# Substitutions in a minibinder against a Bacteroidales precorrin-2 dehydrogenase

A leucine near the start of a helix is the landmark of this site on precorrin-2 dehydrogenase from Bacteroidales, and several segments of a 79-residue helical minibinder converge on it. All structures and binding effects described here come from computed models of the complex, not from measurement.

Target sequence: MKQFVPFLVNINNKNILIIGGGKAALLKAKGIYRFTSRVTILAPHITNELMEYPFRFIRREYKAGTVDDFFMVYACTDNAEINKEIGIECQRKNILYSVCDNPDMSSFVTPAIYKNDDVTISVGTNGNNPLKAIFIRNQIQQLIENNILKIENIIE

Starting binder: DEYDILEEIMAAVKKVDQKALIKLIKELVEESDGNSEEIQELKEALDNYENTKDHEAMDELVEAIYILYNAEKRERKRR

In silico complex, binder last:
């Protein structure tokens, strides 16, 4: 069982790589796009929905060395052995990485997130209970939207 | 019956019982002979969750369930 500690990571001017062009890659792209557009998608086939994002797109298969210029990598292909290979390379090179089908291999996991312009609230369950994480996030969102939990103009 | 399973699925969501939720969704998908858009979206969401097991995939899976449940609820009231 992995133990994750929460951090806020500065990704300003950092390049992010998503290896994969299908549904799993799309979900990660949707998530990270809330924070940056400095994203490269690398896959031999990339879905049309993913191509609507203002990202860089490289149509080829993963090969060793692909990760070298990136701060953060998502390994989200439809092949678990390729995803494992990407994770091992990132680990050796001290690159932040997520293996989409194996959070236990990952150096980071993404929590459930509520975000407005200047406040981010995250709920983490160490990758073990996504339903619980989204349930708690949704309750927090409802309290904010109903003006029960105040996150703006607190000092005024 | 598909609606009875959907009621159990909704109960699993409310109880935050992830293990029961996934088991019941698998049973629903396996027993469904429908080809509705809602069933196809549920199958895809389930497959994606099984492959990633992250909160983003769970969000989409729960949404697909709510859409299917509400569609079935409307169909029953029209009869």
């Amino acid at each position: 069982m992995k133990q994750f500690v929460p951090f806020l990571v500065n990704i300003n001017n950092k390049n992010i790589l998503i290896i994969g062009g299908g549904k799993a890659a799309l979900l990660k792209a949707k998530g990270i796009y809330r924070f940056t557009s400095r994203v490269t998608i690398l896959a031999p086939h990339i879905t049309n929905e993913l191509m609507e994002y203002p990202f860089r797109f490289i149509r080829r298969e993963y090969k060793a060395g692909t990760v070298d210029d990136f701060f953060m990598v998502y390994a989200c292909t439809d092949n678990a052995e390729i995803n494992k290979e990407i994770g091992i390379e990132c680990q050796r090179k001290n690159i932040l990485y997520s293996v989409c089908d194996n959070p236990d291999m990952s150096s980071f996991v993404t929590p459930a997130i509520y975000k407005n312009d200047d406040v981010t609230i995250s709920v983490g369950t160490n990758g073990n209970n996504p339903l619980k994480a989204i349930f708690i996030r949704n309750q927090i969102q409802q309290l904010i939207e109903n003006n029960i939990l105040k996150i703006e103009n607190i000092i005024e | 019956d598909e609606y009875d399973i959907l009621e159990e699925i909704m109960a699993a969501v409310k109880k935050v019982d992830q293990k029961a939720l996934i088991k019941l969704i698998k049973e629903l998908v396996e027993e469904s002979d429908g080809n509705s858009e809602e069933i196809q979206e549920l199958k895809e969401a389930l497959d994606n969750y099984e492959n990633t097991k992250d909160h983003e995939a769970m969000d989409e899976l729960v949404e697909a369930i709510y859409i299917l449940y509400n569609a079935e609820k409307r169909e029953r009231k029209r009869r």

The leucine is target L131, which shares a helix with P130, I134, F135 and R137. A second target helix presents K23, A24, L27 and K28, and loops contribute C100, T110 and P111. Each variant is built on and compared with the working design, the best one up to that point.

## Helix 4 and its surroundings

Binding-wise, the H55->N variant is predicted to be improved. In binder helix 4, H55 hydrogen-bonds to the backbone of target T110 and P111 and packs against both and A112. Asparagine keeps only the T110 bond and the P111 packing, while binder Y49 gains contact with target P130. A compact polar group may fit this stretch of backbone more easily than a ring. The variant becomes the working design.

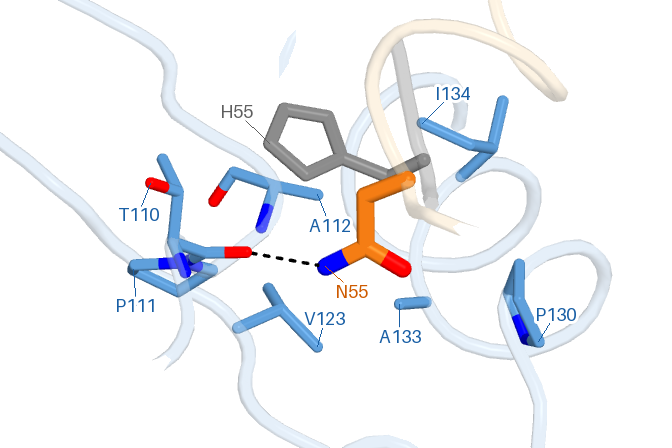
H55->N near target T110, P111 and A112, with the old side chain in gray, the new one in orange and target residues in blue. The close-ups each come from a single predicted structure, whose polar contacts are dashed; the text counts only contacts that most of the models share.

Consider M58->S/E60->D, which tends to worsen predicted binding. Binder M58 lies across target P130, L131 and I134, whereas serine reaches only P130. D60 preserves the salt bridge to target K23 and the packing on L27. Lost hydrophobic coverage at position 58 is the likelier cause, although the substitutions are not separated. Neither is kept.

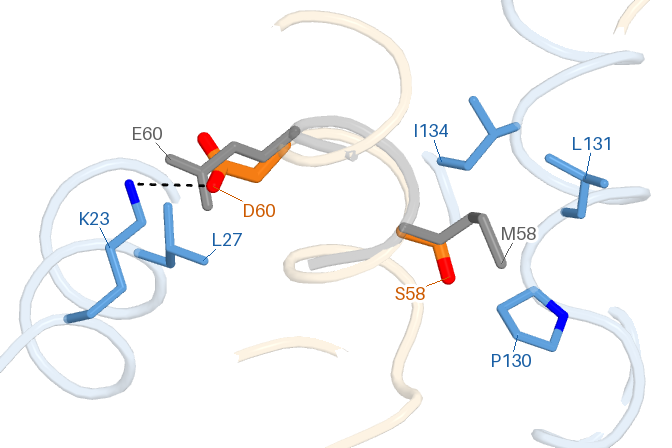
M58->S/E60->D with target K23, L27, P130, L131 and I134.

The modelled complex bearing K14->Y/E56->G is likely far looser than that of the working design. Position 14, in binder helix 1, goes from grazing target F135 to making no steady contact. Glycine at 56 gives up the salt bridge to target K28, and binder E60 loses its bridge to K23. The missing charge pairs, along with glycine's poor helix propensity, plausibly account for the rejection of this pair.

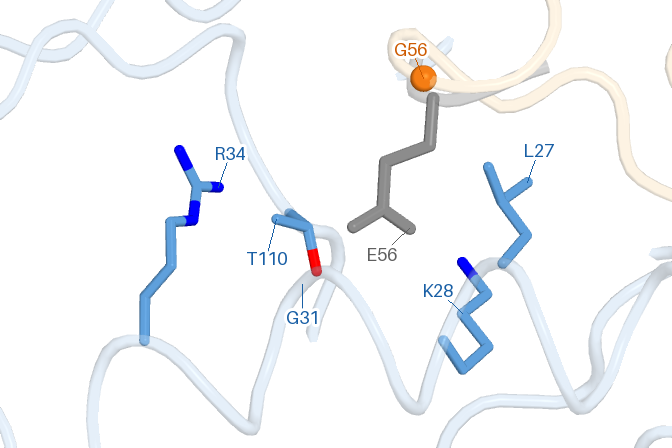
E56->G with target L27, K28 and T110.

What is modelled next is T52->W/E56->Y, and it appears to impair binding severely. Previously, T52 in binder helix 3 rests on target C100 and E56 pairs with K28. The variant has no reliable docked arrangement, so its contacts cannot be read. Aromatic bulk, the loss of the acid or both may be responsible, and it is discarded.

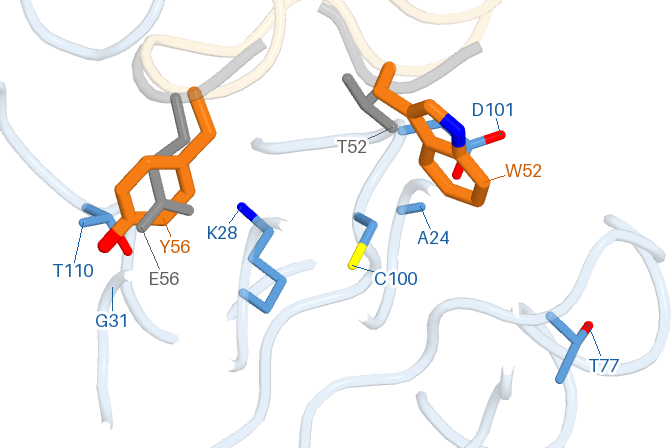
T52->W/E56->Y with target A24, K28, C100 and T110.

## Helix 1 and the residues facing the L131 helix

In the prediction, E7->Q is a non-event for binding. Neither side chain at this helix 1 position makes lasting contact with the target, so removing the charge has little to act on. The working design retains E7.

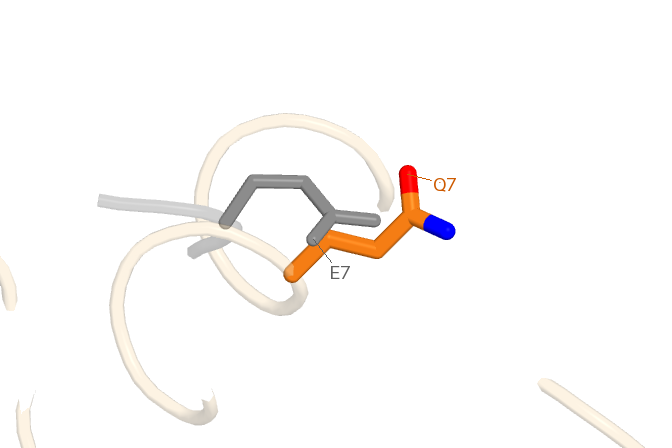
E7->Q, with no target residue close enough to be drawn.

The V16->T/A57->S/D59->A variant is impaired in predicted binding. In the binder loop after helix 1, T16 keeps the valine's packing on target L131, K132 and F135 and adds a backbone hydrogen bond to N129. Position 57 only brushes target L27 in either form. A59 still touches target I134 but cannot pair with R137, and the bridge from binder E56 to K28 also disappears. These lost charge pairs may outweigh the new bond, and the set is dropped.

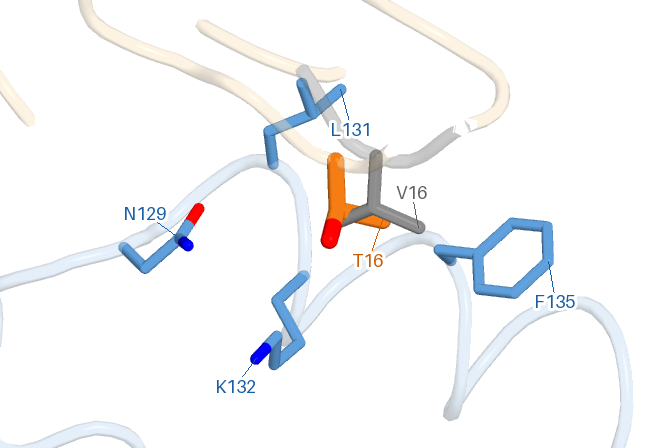
V16->T with target N129, L131, K132 and F135.

Consider N55->K, which greatly worsens computed binding. Lysine keeps the hydrogen bond to the T110 backbone and spreads over target T110, P111, A112, P130 and I134. However, binder Y49 loses target P130, and binder T52 loses C100. A long, charged chain in this largely nonpolar recess may be costly to bury and may displace its neighbors. Both histidine and lysine touch more of the target than asparagine, yet fare worse. N55 stays.

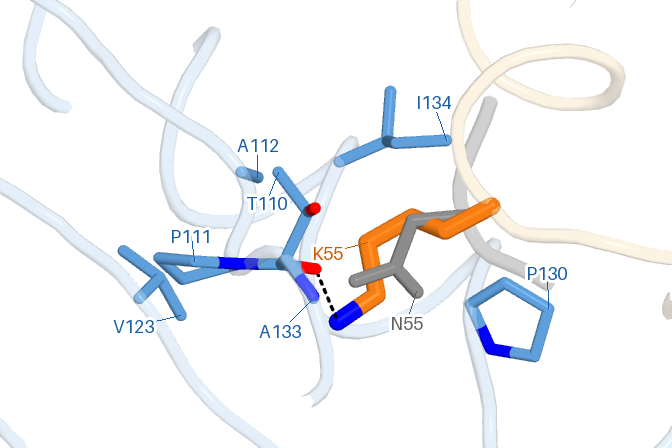
N55->K among target T110, P111, A112, P130 and I134.

With D59->E, the predicted complex is likely looser than with the working design. Both acids pack on target I134 and form a salt bridge with R137, so the contacts do not explain the loss. The extra methylene may make the same pairing less comfortable. D59 is retained.

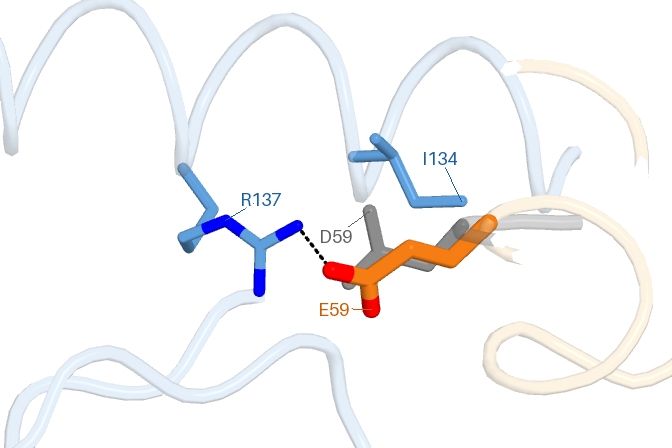
D59->E beside target I134 and R137.

When Q18->E/A57->I is modelled, it appears to weaken binding sharply. Q18, in binder helix 2, hydrogen-bonds to the backbone of target L131, while glutamate only packs on that residue. I57 makes fuller contact with target L27 than alanine does, but binder E60 loses its bridge to K23. An unpaired charge against a leucine and a β-branched residue within helix 4 are both possible liabilities. Neither substitution is carried forward.

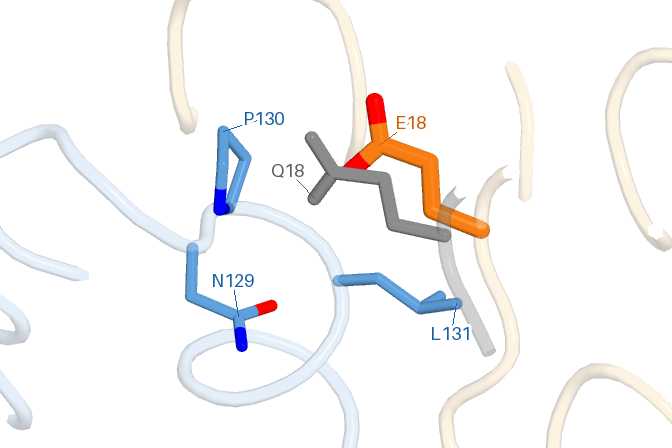
Q18->E with target N129, P130 and L131.

## The face bearing K23, L27 and K28

By computation, E56->K is a large loss for binding. It puts a positive charge where the binder's glutamate paired with target K28, and no dependable pose is found. Because the substitution stands alone, it points directly to position 56, most likely through repulsion replacing attraction. The working design keeps its acid.

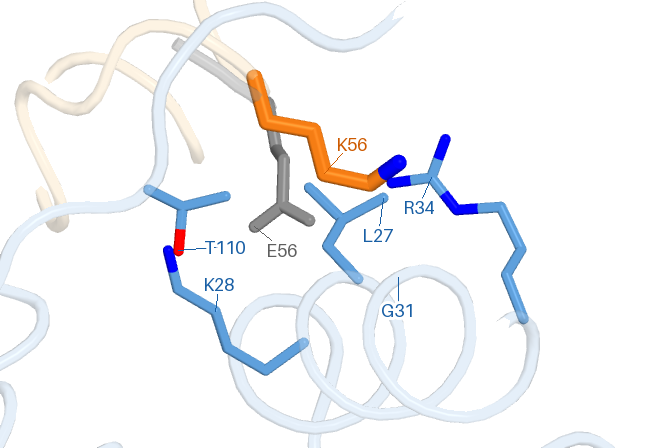
E56->K, laid onto the earlier design's pose, with target L27, K28 and R34.

For L21->M/N48->L, predicted binding is improved. M21, in binder helix 2, packs on target L131 as leucine does. In helix 3, N48 touches only target K23, whereas L48 also covers A24 and L27, a surface suited to an aliphatic side chain. Binder E44 takes over the K23 salt bridge from E60, and E56 gains packing on L27. The wider nonpolar contact is a plausible source of the gain, though it is not isolated. Both substitutions enter the working design.

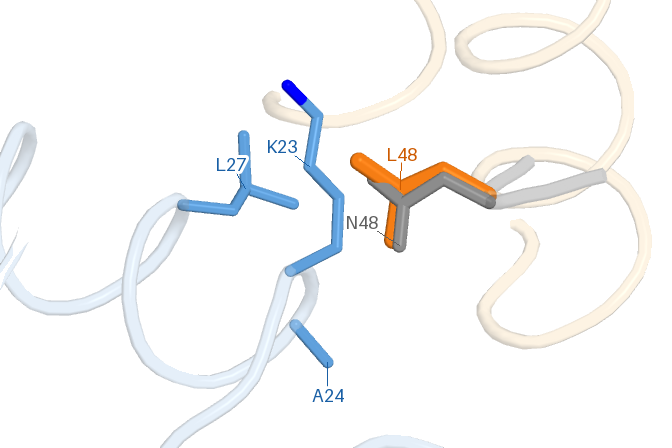
N48->L against target K23, A24 and L27.

Consider V16->T/T52->L/E56->D, which tends to improve binding in the model. T16 again forms the backbone hydrogen bond to target N129, this time keeping K132 and F135 but releasing L131. L52 extends the contact on target C100 to A24. D56 gives up packing on T110 but holds L27 and the K28 salt bridge, and binder V62 now meets target I134. V16->T has thus appeared in both a losing and a winning set, leaving its own contribution uncertain. All three substitutions are adopted.

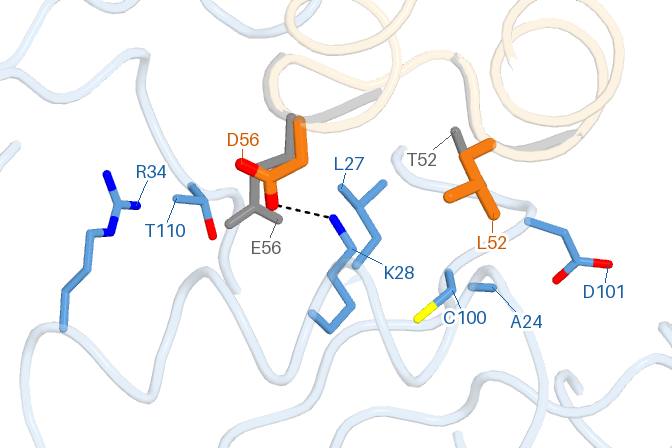
T52->L/E56->D with target A24, L27, K28, C100 and T110.

The complex carrying D56->N/A57->V is expected to be far looser than that of the working design. Asparagine is nearly the same size as aspartate but offers target K28 only a hydrogen bond in place of the salt bridge. V57 packs on target L27, while binder T16, L48 and N55 lose contacts with N129, A24 and P111, respectively. The result fits a need for negative charge at 56, but the other β-branched residue tried at 57 also belongs to a much poorer variant. The pair is rejected.

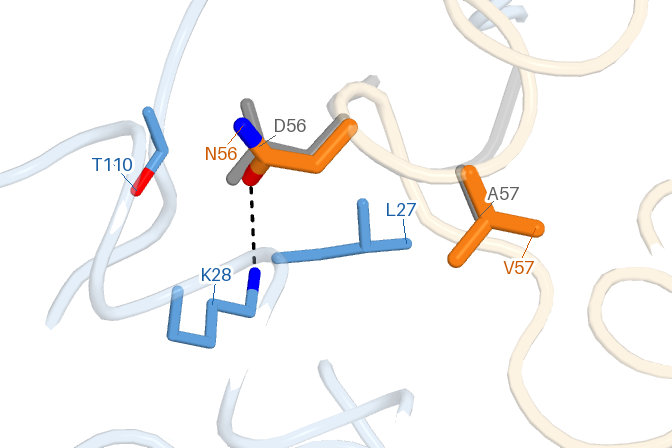
D56->N/A57->V with target L27, K28 and T110.

## The L131 patch, the loop before helix 4, and helix 1

Modelled together, V13->I/M21->F appear to enhance binding. In binder helix 1, position 13 moves its contact from target L131 to F135, while F21 continues to pack on L131. The larger hydrophobic side chains may fill the space around these residues better, although the contacts alone do not show why the pair wins. It becomes part of the working design.

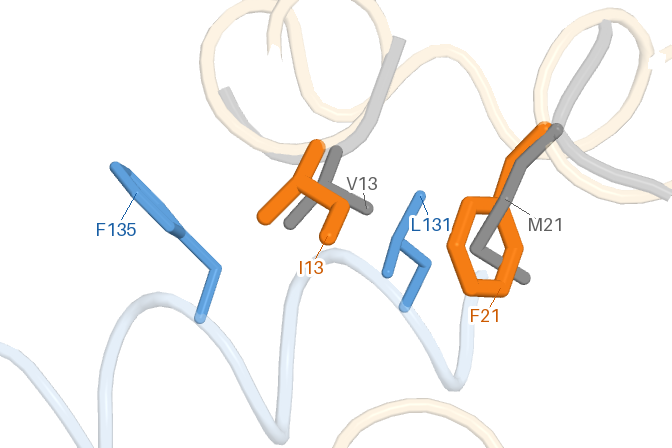
V13->I/M21->F against target L131 and F135.

As predicted, binding suffers a large loss with D54->Y/M58->N. Loop residue D54 of the binder pairs with target K28, whereas tyrosine hydrogen-bonds to the A24 backbone and packs on A24, L27 and C100. N58, like the earlier serine, keeps P130 but loses L131 and I134. The binder shifts and finds new contacts, including E41 with target K23, but T16 and Q18 lose their hydrogen bonds to N129 and L131. The new packing seems a poor exchange for a salt bridge and the methionine's coverage, and the variant is not kept.

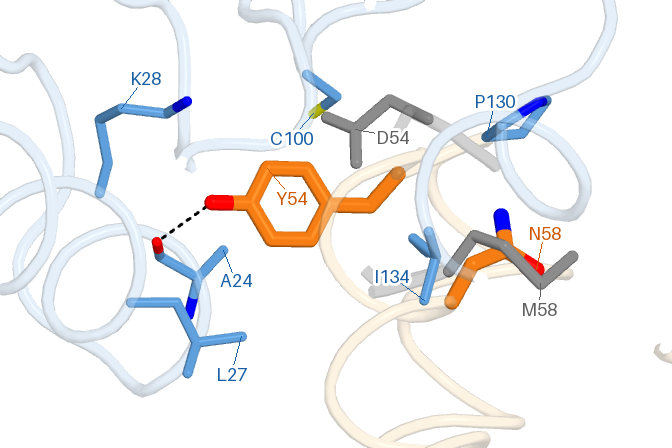
D54->Y/M58->N, with the old binder laid onto the new pose, near target A24, L27, K28, C100, P130 and I134.

Binding-wise, the E2->I/E7->Q variant is essentially unchanged in the model. Both helix 1 positions lack steady target contact before and after substitution, and the working design stays as it is.

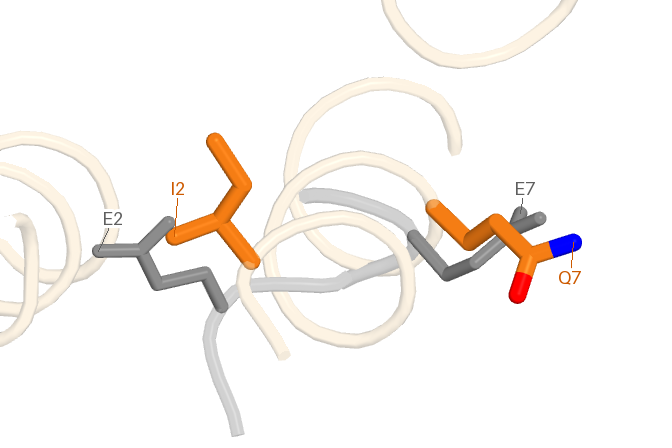
E2->I/E7->Q, with no target residue near enough to be drawn.

## The resulting interface

The best design overall carries V13->I/V16->T/L21->F/N48->L/T52->L/H55->N/E56->D. Its interface is modelled with confidence, and its predicted binding is far better than that of the starting binder.

Final binder: DEYDILEEIMAAIKKTDQKAFIKLIKELVEESDGNSEEIQELKEALDLYENLKDNDAMDELVEAIYILYNAEKRERKRR

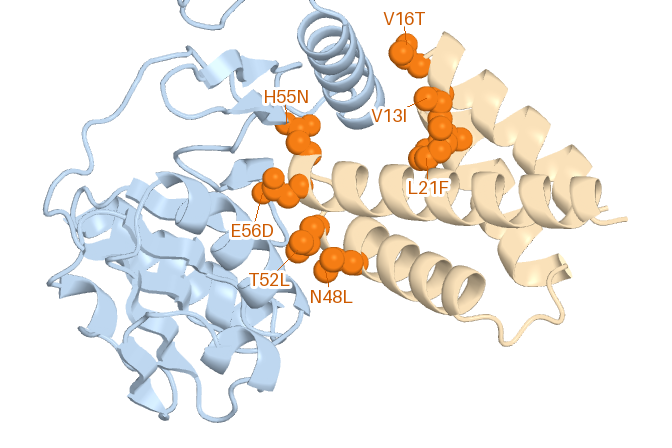
The whole final complex, with the target in pale blue, the binder in pale orange and side chains that differ from the start as orange spheres.

The predictions favor hydrophobic coverage of both target helices. On one side, binder I13, F21, Y49, M58 and V62 cover target P130, L131, I134 and F135. On the other, binder L48 and L52 cover target A24, L27 and C100. Much of this evidence comes from combined substitutions, so individual shares remain uncertain.

Around these patches, the models favor acids facing the target's basic residues: binder D54 and D56 at K28, E44 at K23, and D59, rather than glutamate, at R137. Position 56 accommodates either acid, but every variant lacking one there fares much worse. Neutral polar residues supply the hydrogen bonds, with binder N55 at the T110 backbone, Q18 at the L131 backbone and T16 at N129.

The clearest substitutions to avoid are lysines at binder positions 55 and 56. Less directly, the predictions disfavor small polar residues at 58, β-branched residues at 57, glutamate at 18 and aromatics at 52 or 54. The changes tried at positions 2 and 7, away from the target, make no appreciable predicted difference.